# Tuning a minibinder against an Akkermansia thioredoxin domain

The surface this binder covers is made mostly of loops. It offers a tryptophan to lean on, an acidic aspartate, a short stretch of backbone available for hydrogen bonding, and an arginine and a proline from an adjoining helix. It belongs to a thioredoxin domain-containing protein from Akkermansia, and the binder is a helical miniprotein of 68 residues.

Target sequence: MKQGLFILVSGLLMAGLTGCDDSSERRARYAEKKPAPRPLERTFDPPKKVLPPAEPKKKAPVWMDYKGEDMRQLTELSGRKVLIVFYAPWSRPATDYVQAVKSYAAAQDGKAFAVLIDADAYPDVARKYGLEAVPLTVLYLEGMKLKEMVGGVSAPRLNELIEQTIRVQ

Starting binder: SPAEELIREVLREQGLEDDPEAFEALWALYEYHRAQTDDPAEVERRFLLAARGASREWLEEILRRRAA

Here is the predicted structure of the unmutated complex.
Amino acid sequence: MKQGLFILVSGLLMAGLTGCDDSSERRARYAEKKPAPRPLERTFDPPKKVLPPAEPKKKAPVWMDYKGEDMRQLTELSGRKVLIVFYAPWSRPATDYVQAVKSYAAAQDGKAFAVLIDADAYPDVARKYGLEAVPLTVLYLEGMKLKEMVGGVSAPRLNELIEQTIRVQ
Amino acid sequence: SPAEELIREVLREQGLEDDPEAFEALWALYEYHRAQTDDPAEVERRFLLAARGASREWLEEILRRRAA
Repeated sequence: MKQGLFILVSGLLMAGLTGCDDSSERRARYAEKKPAPRPLERTFDPPKKVLPPAEPKKKAPVWMDYKGEDMRQLTELSGRKVLIVFYAPWSRPATDYVQAVKSYAAAQDGKAFAVLIDADAYPDVARKYGLEAVPLTVLYLEGMKLKEMVGGVSAPRLNELIEQTIRVQ
Repeated sequence: SPAEELIREVLREQGLEDDPEAFEALWALYEYHRAQTDDPAEVERRFLLAARGASREWLEEILRRRAA
């Protein structure tokens, strides 16, 4: 019962600047997938699929599902914007926003990378970031945390907010 | 009710105490999470995380979908 007190104090007062909403994204399908593989190459080759990491090599991924990696190594990716995004699978606005983040990252020509963190799967990391709302986006540039954004927005709006943040550096 | 008290708390945090549409939208959000789990503490936790991450525009969209 006491859970809401901490969220009340820090989330709304500190992050009110990023209360943008991505409600228009709720109609979007949750269809973010890996870059397109070669469709006819293995139509009936299921046994090899057990763990063939040799999918067609088109472009390096621009997002990942967090699996417990060292956060410092992820946030210090040289030359790229790094978005640490906390979500929860039971929050439709948060999962809709995750799709917007993937779309944003795909449009950045490899200059952005998103780390998608399920807050329920990694409560210790969520606690270290002081998570009080989902979704939460933490923007890093060259290892420096530039901004925390509470709530979801569309991919175009996310781009505007990120560019605005970087411009005033 | 306990649900109403929780919703009123979020409304105060967001400056929406006088917005009946926001109240109705948060009630719908609470009922959604209540349908997802049997643990009242988990309902409250999920509701607060989701509600505090929601924008006013998103809350209005919930109401529009229900009214349709």

Every structure and every change in binding described here is a computer prediction, not a measurement.

At the start, the binder's His33, Arg46 and Leu49 gather around the target's Trp90. Leu49 also meets target Glu132 and Ala133, and forms a backbone hydrogen bond with target Val134. Binder Arg45 makes a salt bridge with target Asp120, and binder Trp58 rests on target Pro93. Each mutant is built on the current lead, the best design up to that point, and is compared with it. Substitutions always refer to the binder.

1. What does His33Asn + Arg46Leu do to the starting design? Computed binding goes down sharply. His33 in helix 2 and Arg46 in helix 3 both lie against the target's Trp90, and the mutant has no reliable placement on the target. Shorter side chains may leave that ring poorly covered, but the two substitutions cannot be judged separately.

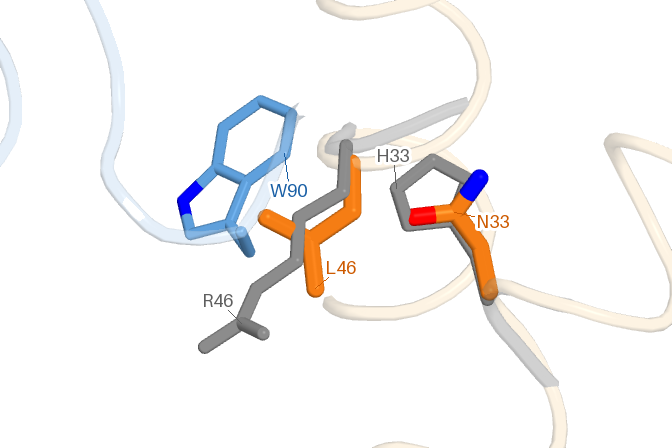
His33Asn + Arg46Leu laid onto the earlier pose near target Trp90, with old side chains in gray, new ones in orange and the target in blue. The close-ups each come from a single predicted structure, whose polar contacts are dashed; a bond that most other predictions lack is treated as absent in the text.

2. How does Leu16Gln fare? Computed binding goes up, and this mutant becomes the current lead. Position 16 sits in a binder loop and has no lasting contact with the target as either residue, although the binder shifts its position. A polar glutamine may suit the loop better, but the contacts do not explain the gain.

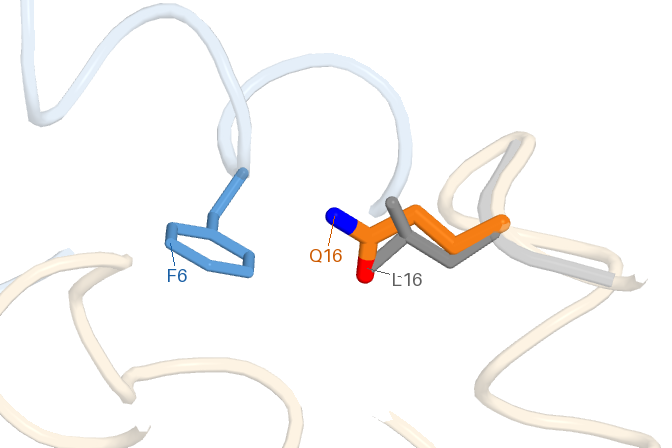
Leu16Gln with target Phe6, the old binder laid onto the new pose.

3. What happens with Arg46Val + Arg56Leu? The pair sends computed binding far down, and no convincing complex is predicted. In the lead, Arg46 touches target Trp90, while Arg56 in helix 4 has no regular partner on the target. That makes position 46 the likelier cause, though this mutant alone cannot show it.

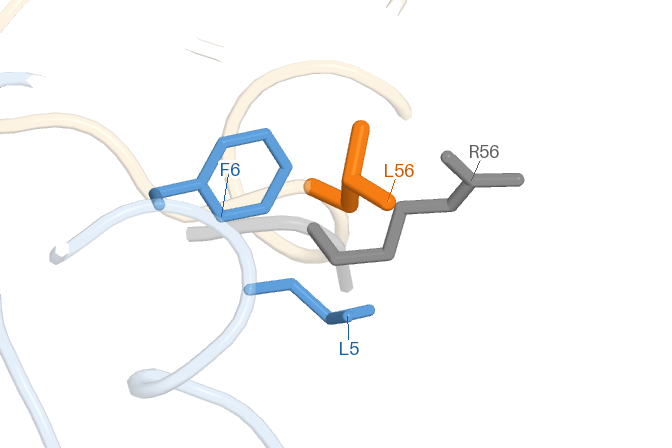
Arg56Leu laid onto the earlier pose, with target Leu5 and Phe6.

4. What is the effect of Arg45Ala? Computed binding drops steeply. Arg45 reaches from helix 3 to pair with the target's Asp120, and alanine has neither the charge nor the length to do so. The binder's placement becomes uncertain, which suggests that this salt bridge is an anchor.

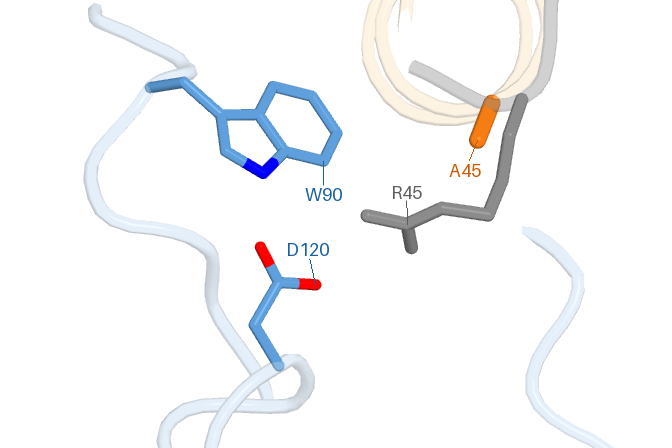
Arg45Ala laid onto the earlier pose, with target Trp90 and Asp120.

5. Does Gln14Tyr change anything? Yes, computed binding goes down. Gln14 in helix 1 has no consistent contact with the target, yet with a bulky aromatic ring there the binder no longer docks convincingly. No lost contact accounts for the result.

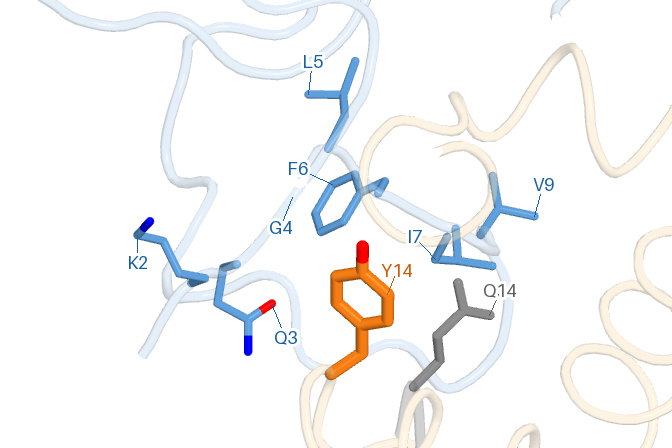
Gln14Tyr with residues near the target's N-terminus, including Leu5, Phe6 and Ile7.

6. What about Arg46Ile + Glu57Lys? Computed binding goes down a long way, with no dependable docking position. Isoleucine replaces the arginine that lies against target Trp90, and lysine reverses a charge in helix 4 at a position with no stable target contact. Either substitution, or both, could be responsible.

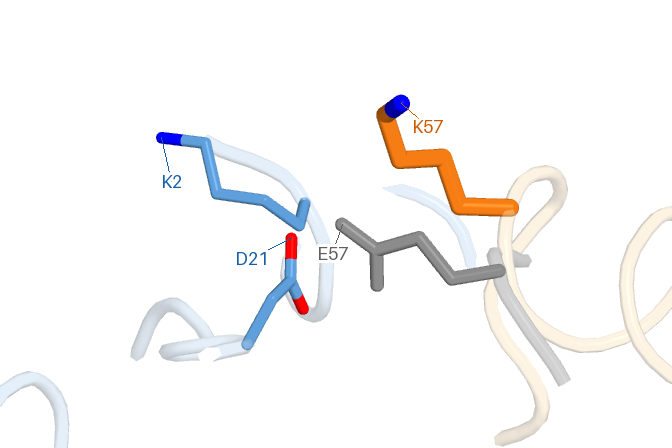
Glu57Lys from the double mutant, laid onto the earlier pose, with target Lys2 and Asp21.

7. And Glu57Lys by itself? Again computed binding falls heavily and the docking is uncertain, so the previous mutant says little about isoleucine at position 46. Since Glu57 has no persistent partner on the target, the contacts offer no explanation. Perhaps reversing its charge disturbs the arginine-rich helix 4.

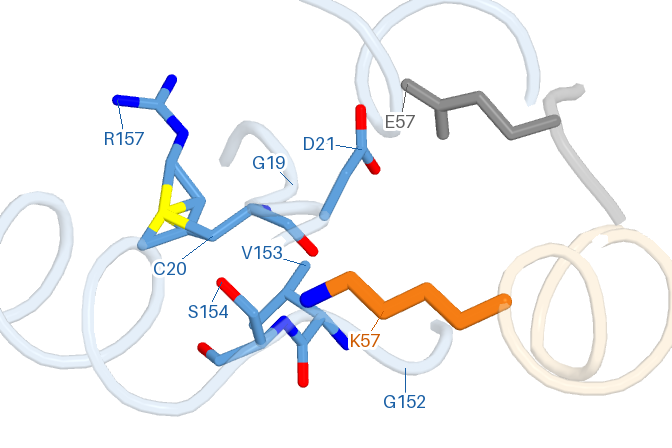
Glu57Lys laid onto the earlier pose, with target residues including Asp21, Ser154 and Arg157.

8. Where does Glu13Gln take the design? It takes computed binding down. The substitution removes a negative charge from helix 1 while keeping nearly the same shape. The binder moves on the target, but neither glutamate nor glutamine holds a contact there, so the cause is unclear.

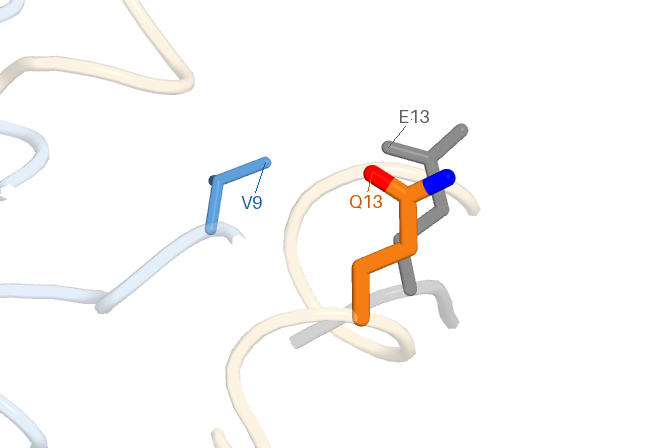
Glu13Gln with target Val9.

9. What comes of Trp58Asp? Computed binding goes up, and the current lead now carries Leu16Gln + Trp58Asp. Like the tryptophan before it, the aspartate in helix 4 sits against target Pro93, and the binder settles into a different position. A large ring is apparently unnecessary here. A small acidic residue may suit a patch that includes the target's Arg92, although no salt bridge between them is seen.

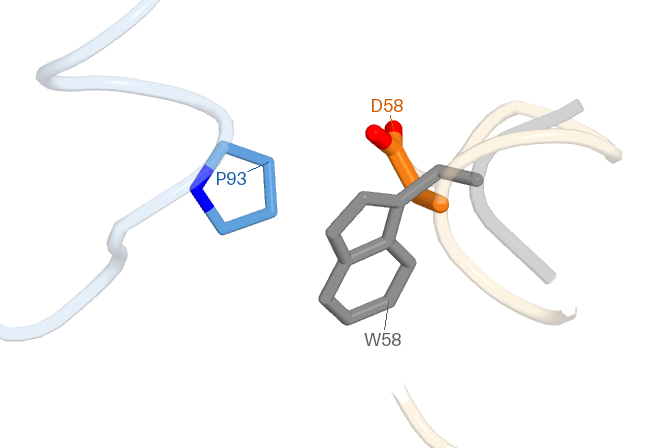
Trp58Asp with target Pro93.

10. How does the design respond to Leu49Val? Computed binding plunges. In the lead, Leu49 in helix 3 nestles among target Trp90, Leu131, Glu132 and Ala133, while its backbone hydrogen-bonds to that of target Val134. The valine mutant finds no clear seat. Valine is also hydrophobic, but it is shorter and branches close to the backbone, so it probably fills this space poorly.

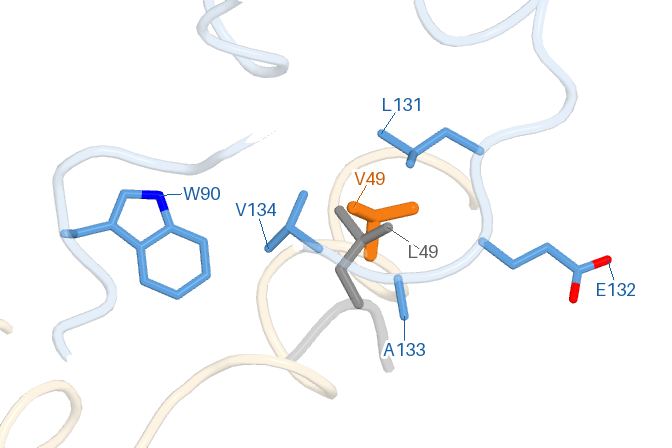
Leu49Val with target Trp90, Leu131, Glu132, Ala133 and Val134.

11. What does Gly53Val do? It drives computed binding far down and leaves the complex ill defined. Gly53 in helix 3 just grazes the target from Ala133 to Pro135 and from Val150 to Gly152. Having no side chain, glycine lets a helix come very close to a surface, and there is probably no room for valine.

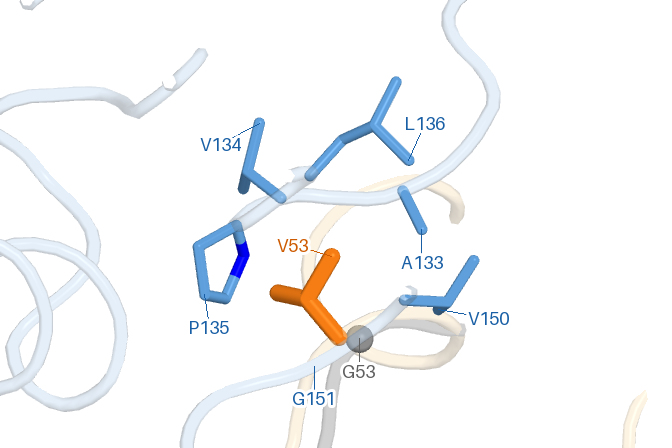
Gly53Val laid onto the earlier pose, with target Ala133 to Leu136, Val150 and Gly151.

12. How does Arg46Val + Ala50Val compare with the lead? Its computed binding is much lower, and no trustworthy pose emerges. Both positions are in helix 3, where Arg46 leans on target Trp90 and Ala50 brushes target Trp90 and Val134. The pair may remove one contact while crowding another, and valine is also a relatively poor helix former.

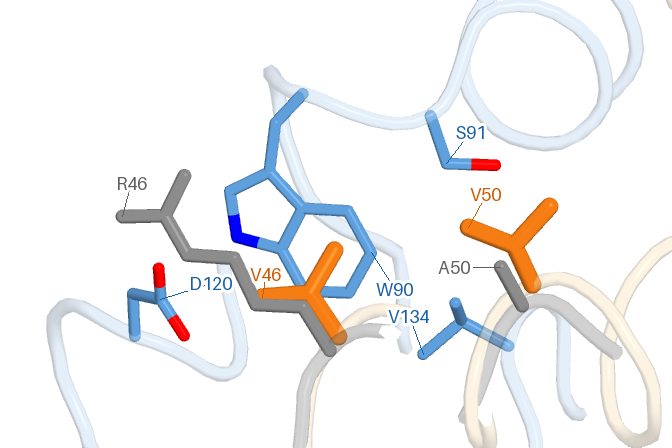
Arg46Val + Ala50Val laid onto the earlier pose, with target Trp90, Ser91, Asp120 and Val134.

13. Does His33Phe make a difference? Computed binding stays about level, so the lead keeps its histidine. Phenylalanine lies against target Trp90 as histidine does, with a shift in the binder's position. This suggests that a flat ring serves here whether or not it carries polar nitrogens.

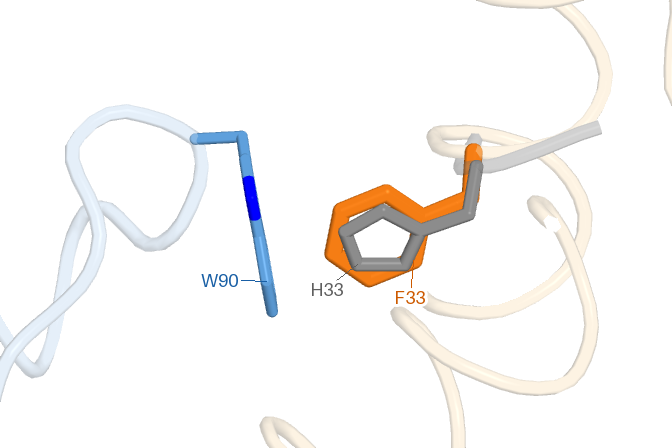
His33Phe with target Trp90.

14. What follows from Arg46Ser? Computed binding goes down sharply, and the binder loses its defined placement. This time the loss belongs to position 46 alone. Arginine can lay its long chain and flat, charged tip against an aromatic ring such as the target's Trp90, and serine is probably too small to stand in.

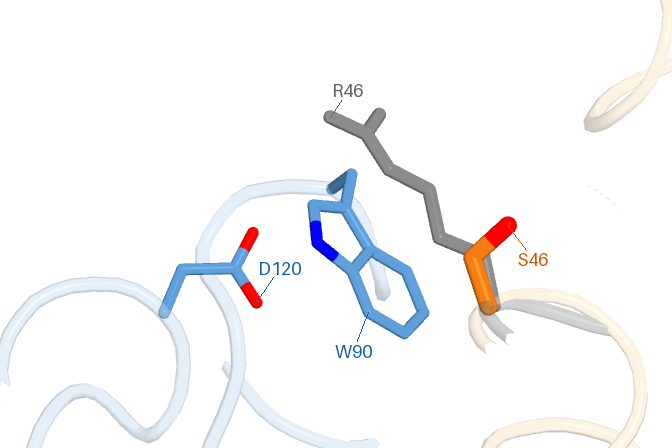
Arg46Ser laid onto the earlier pose, with target Trp90 and Asp120.

15. What is the result of Ala50Gly + Glu60Arg? Computed binding takes a large fall, with no reliable complex predicted. Glycine removes the methyl group from a residue that lightly touches target Trp90 and Val134. Arginine reverses a charge in helix 4, where Glu60 has no sustained target contact. Their effects cannot be separated here.

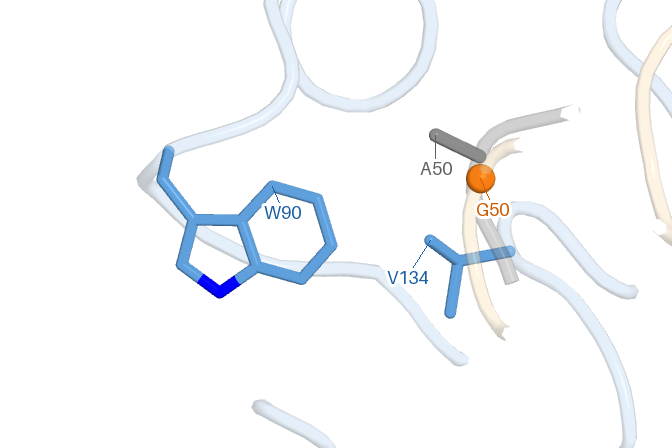
Ala50Gly, from the pair with Glu60Arg, with target Trp90 and Val134.

16. What is the result of Gln14Lys + Ala50Gly? Computed binding goes up, and both substitutions join the current lead. Lys14, like the glutamine it replaces, has no regular target contact, and Gly50 skims target Trp90 and Val134 much as alanine does. The contacts therefore do not reveal which one helps. Glycine is evidently acceptable in this pairing, which casts suspicion on Glu60Arg in the previous mutant.

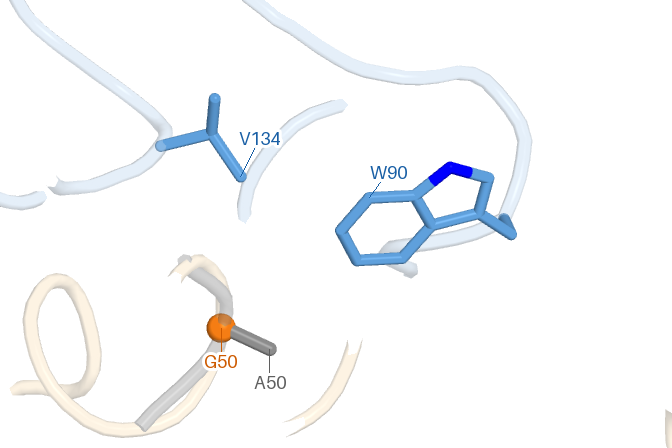
Ala50Gly, from the pair with Gln14Lys, with target Trp90 and Val134.

17. How does His33Val + Gly53Tyr turn out? Computed binding goes far down, and the binder cannot be placed with confidence. Valine removes a ring that meets target Trp90, while tyrosine adds bulk where helix 3 passes target Pro135 and Gly151. Crowding at position 53 would agree with Gly53Val, but His33Val may contribute too.

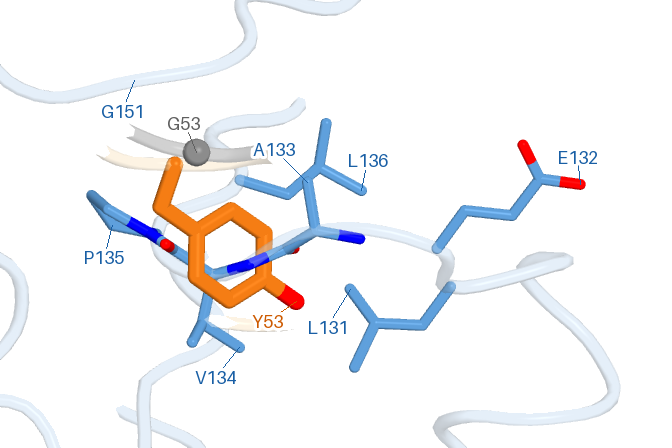
Gly53Tyr laid onto the earlier pose, with target Leu131 to Leu136 and Gly151.

18. What does Val43Leu bring? Computed binding is essentially unchanged, and the substitution is not carried forward. Although position 43 is in helix 3, neither residue engages the target in a sustained way, which may be why one hydrophobic side chain can replace the other.

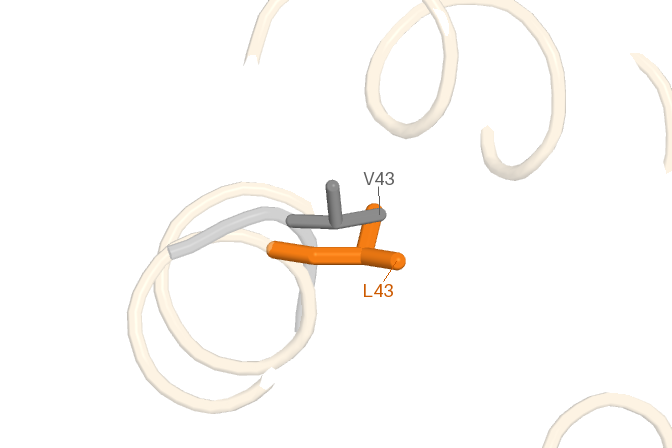
Val43Leu, with no target residue close enough to be drawn.

19. What does Arg46Val do on its own? Computed binding goes down steeply, and the contact with target Trp90 gives way to an uncertain pose. This substitution could thus be enough to explain the losses in both earlier pairs that contain it. Since neither polar serine nor hydrophobic valine can replace arginine, its reach, its charge or both probably matter.

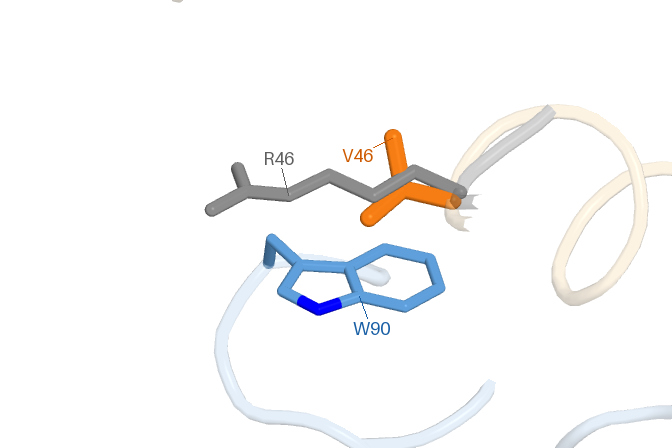
Arg46Val laid onto the earlier pose, with target Trp90.

The best design overall is Gln14Lys + Leu16Gln + Ala50Gly + Trp58Asp. Its computed binding is far above that of the starting binder, and its interface is predicted with confidence.

Final binder: SPAEELIREVLREKGQEDDPEAFEALWALYEYHRAQTDDPAEVERRFLLGARGASREDLEEILRRRAA

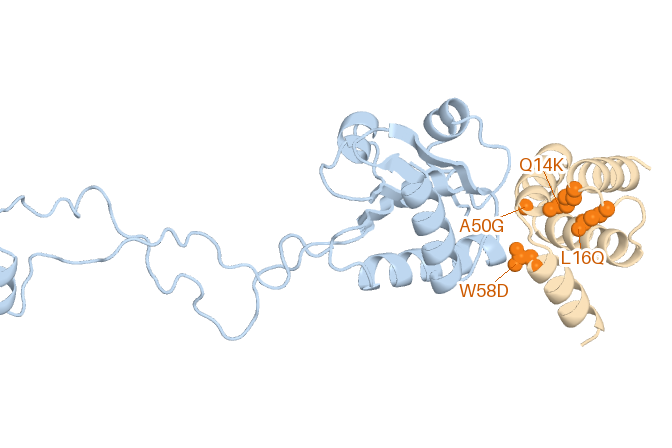
The final complex, with the target in pale blue, the binder in pale orange and the side chains that differ from the start as orange spheres.

The original contacts around the target's Trp90 and Asp120 persist in this design. In addition, binder Leu49 reaches target Leu131, binder Arg52 rests on target Ala133, and binder Arg65 lies against target Arg92 despite their like charges. Binder Glu42 also remains close to the similarly charged target Asp120. No mutant probes positions 42, 52 or 65.

For this target, the predictions favor a binder whose helix 3 carries the interface: arginine at 45 to pair with target Asp120, arginine at 46 to cover target Trp90, and leucine at 49 to fit between that ring and the target loop from Leu131 to Val134. They favor small residues where the helix comes close, with glycine at 53 and glycine or alanine at 50. Histidine and phenylalanine serve about equally at 33, and aspartate is preferred to tryptophan at 58, beside target Pro93.

The changes to avoid are shortening the side chains at 45, 46 or 49 and adding bulk at 53. Residues without lasting target contacts also matter in the predictions, which favor glutamine over leucine at 16, disfavor tyrosine at 14, and favor keeping the glutamates at 13, 57 and possibly 60.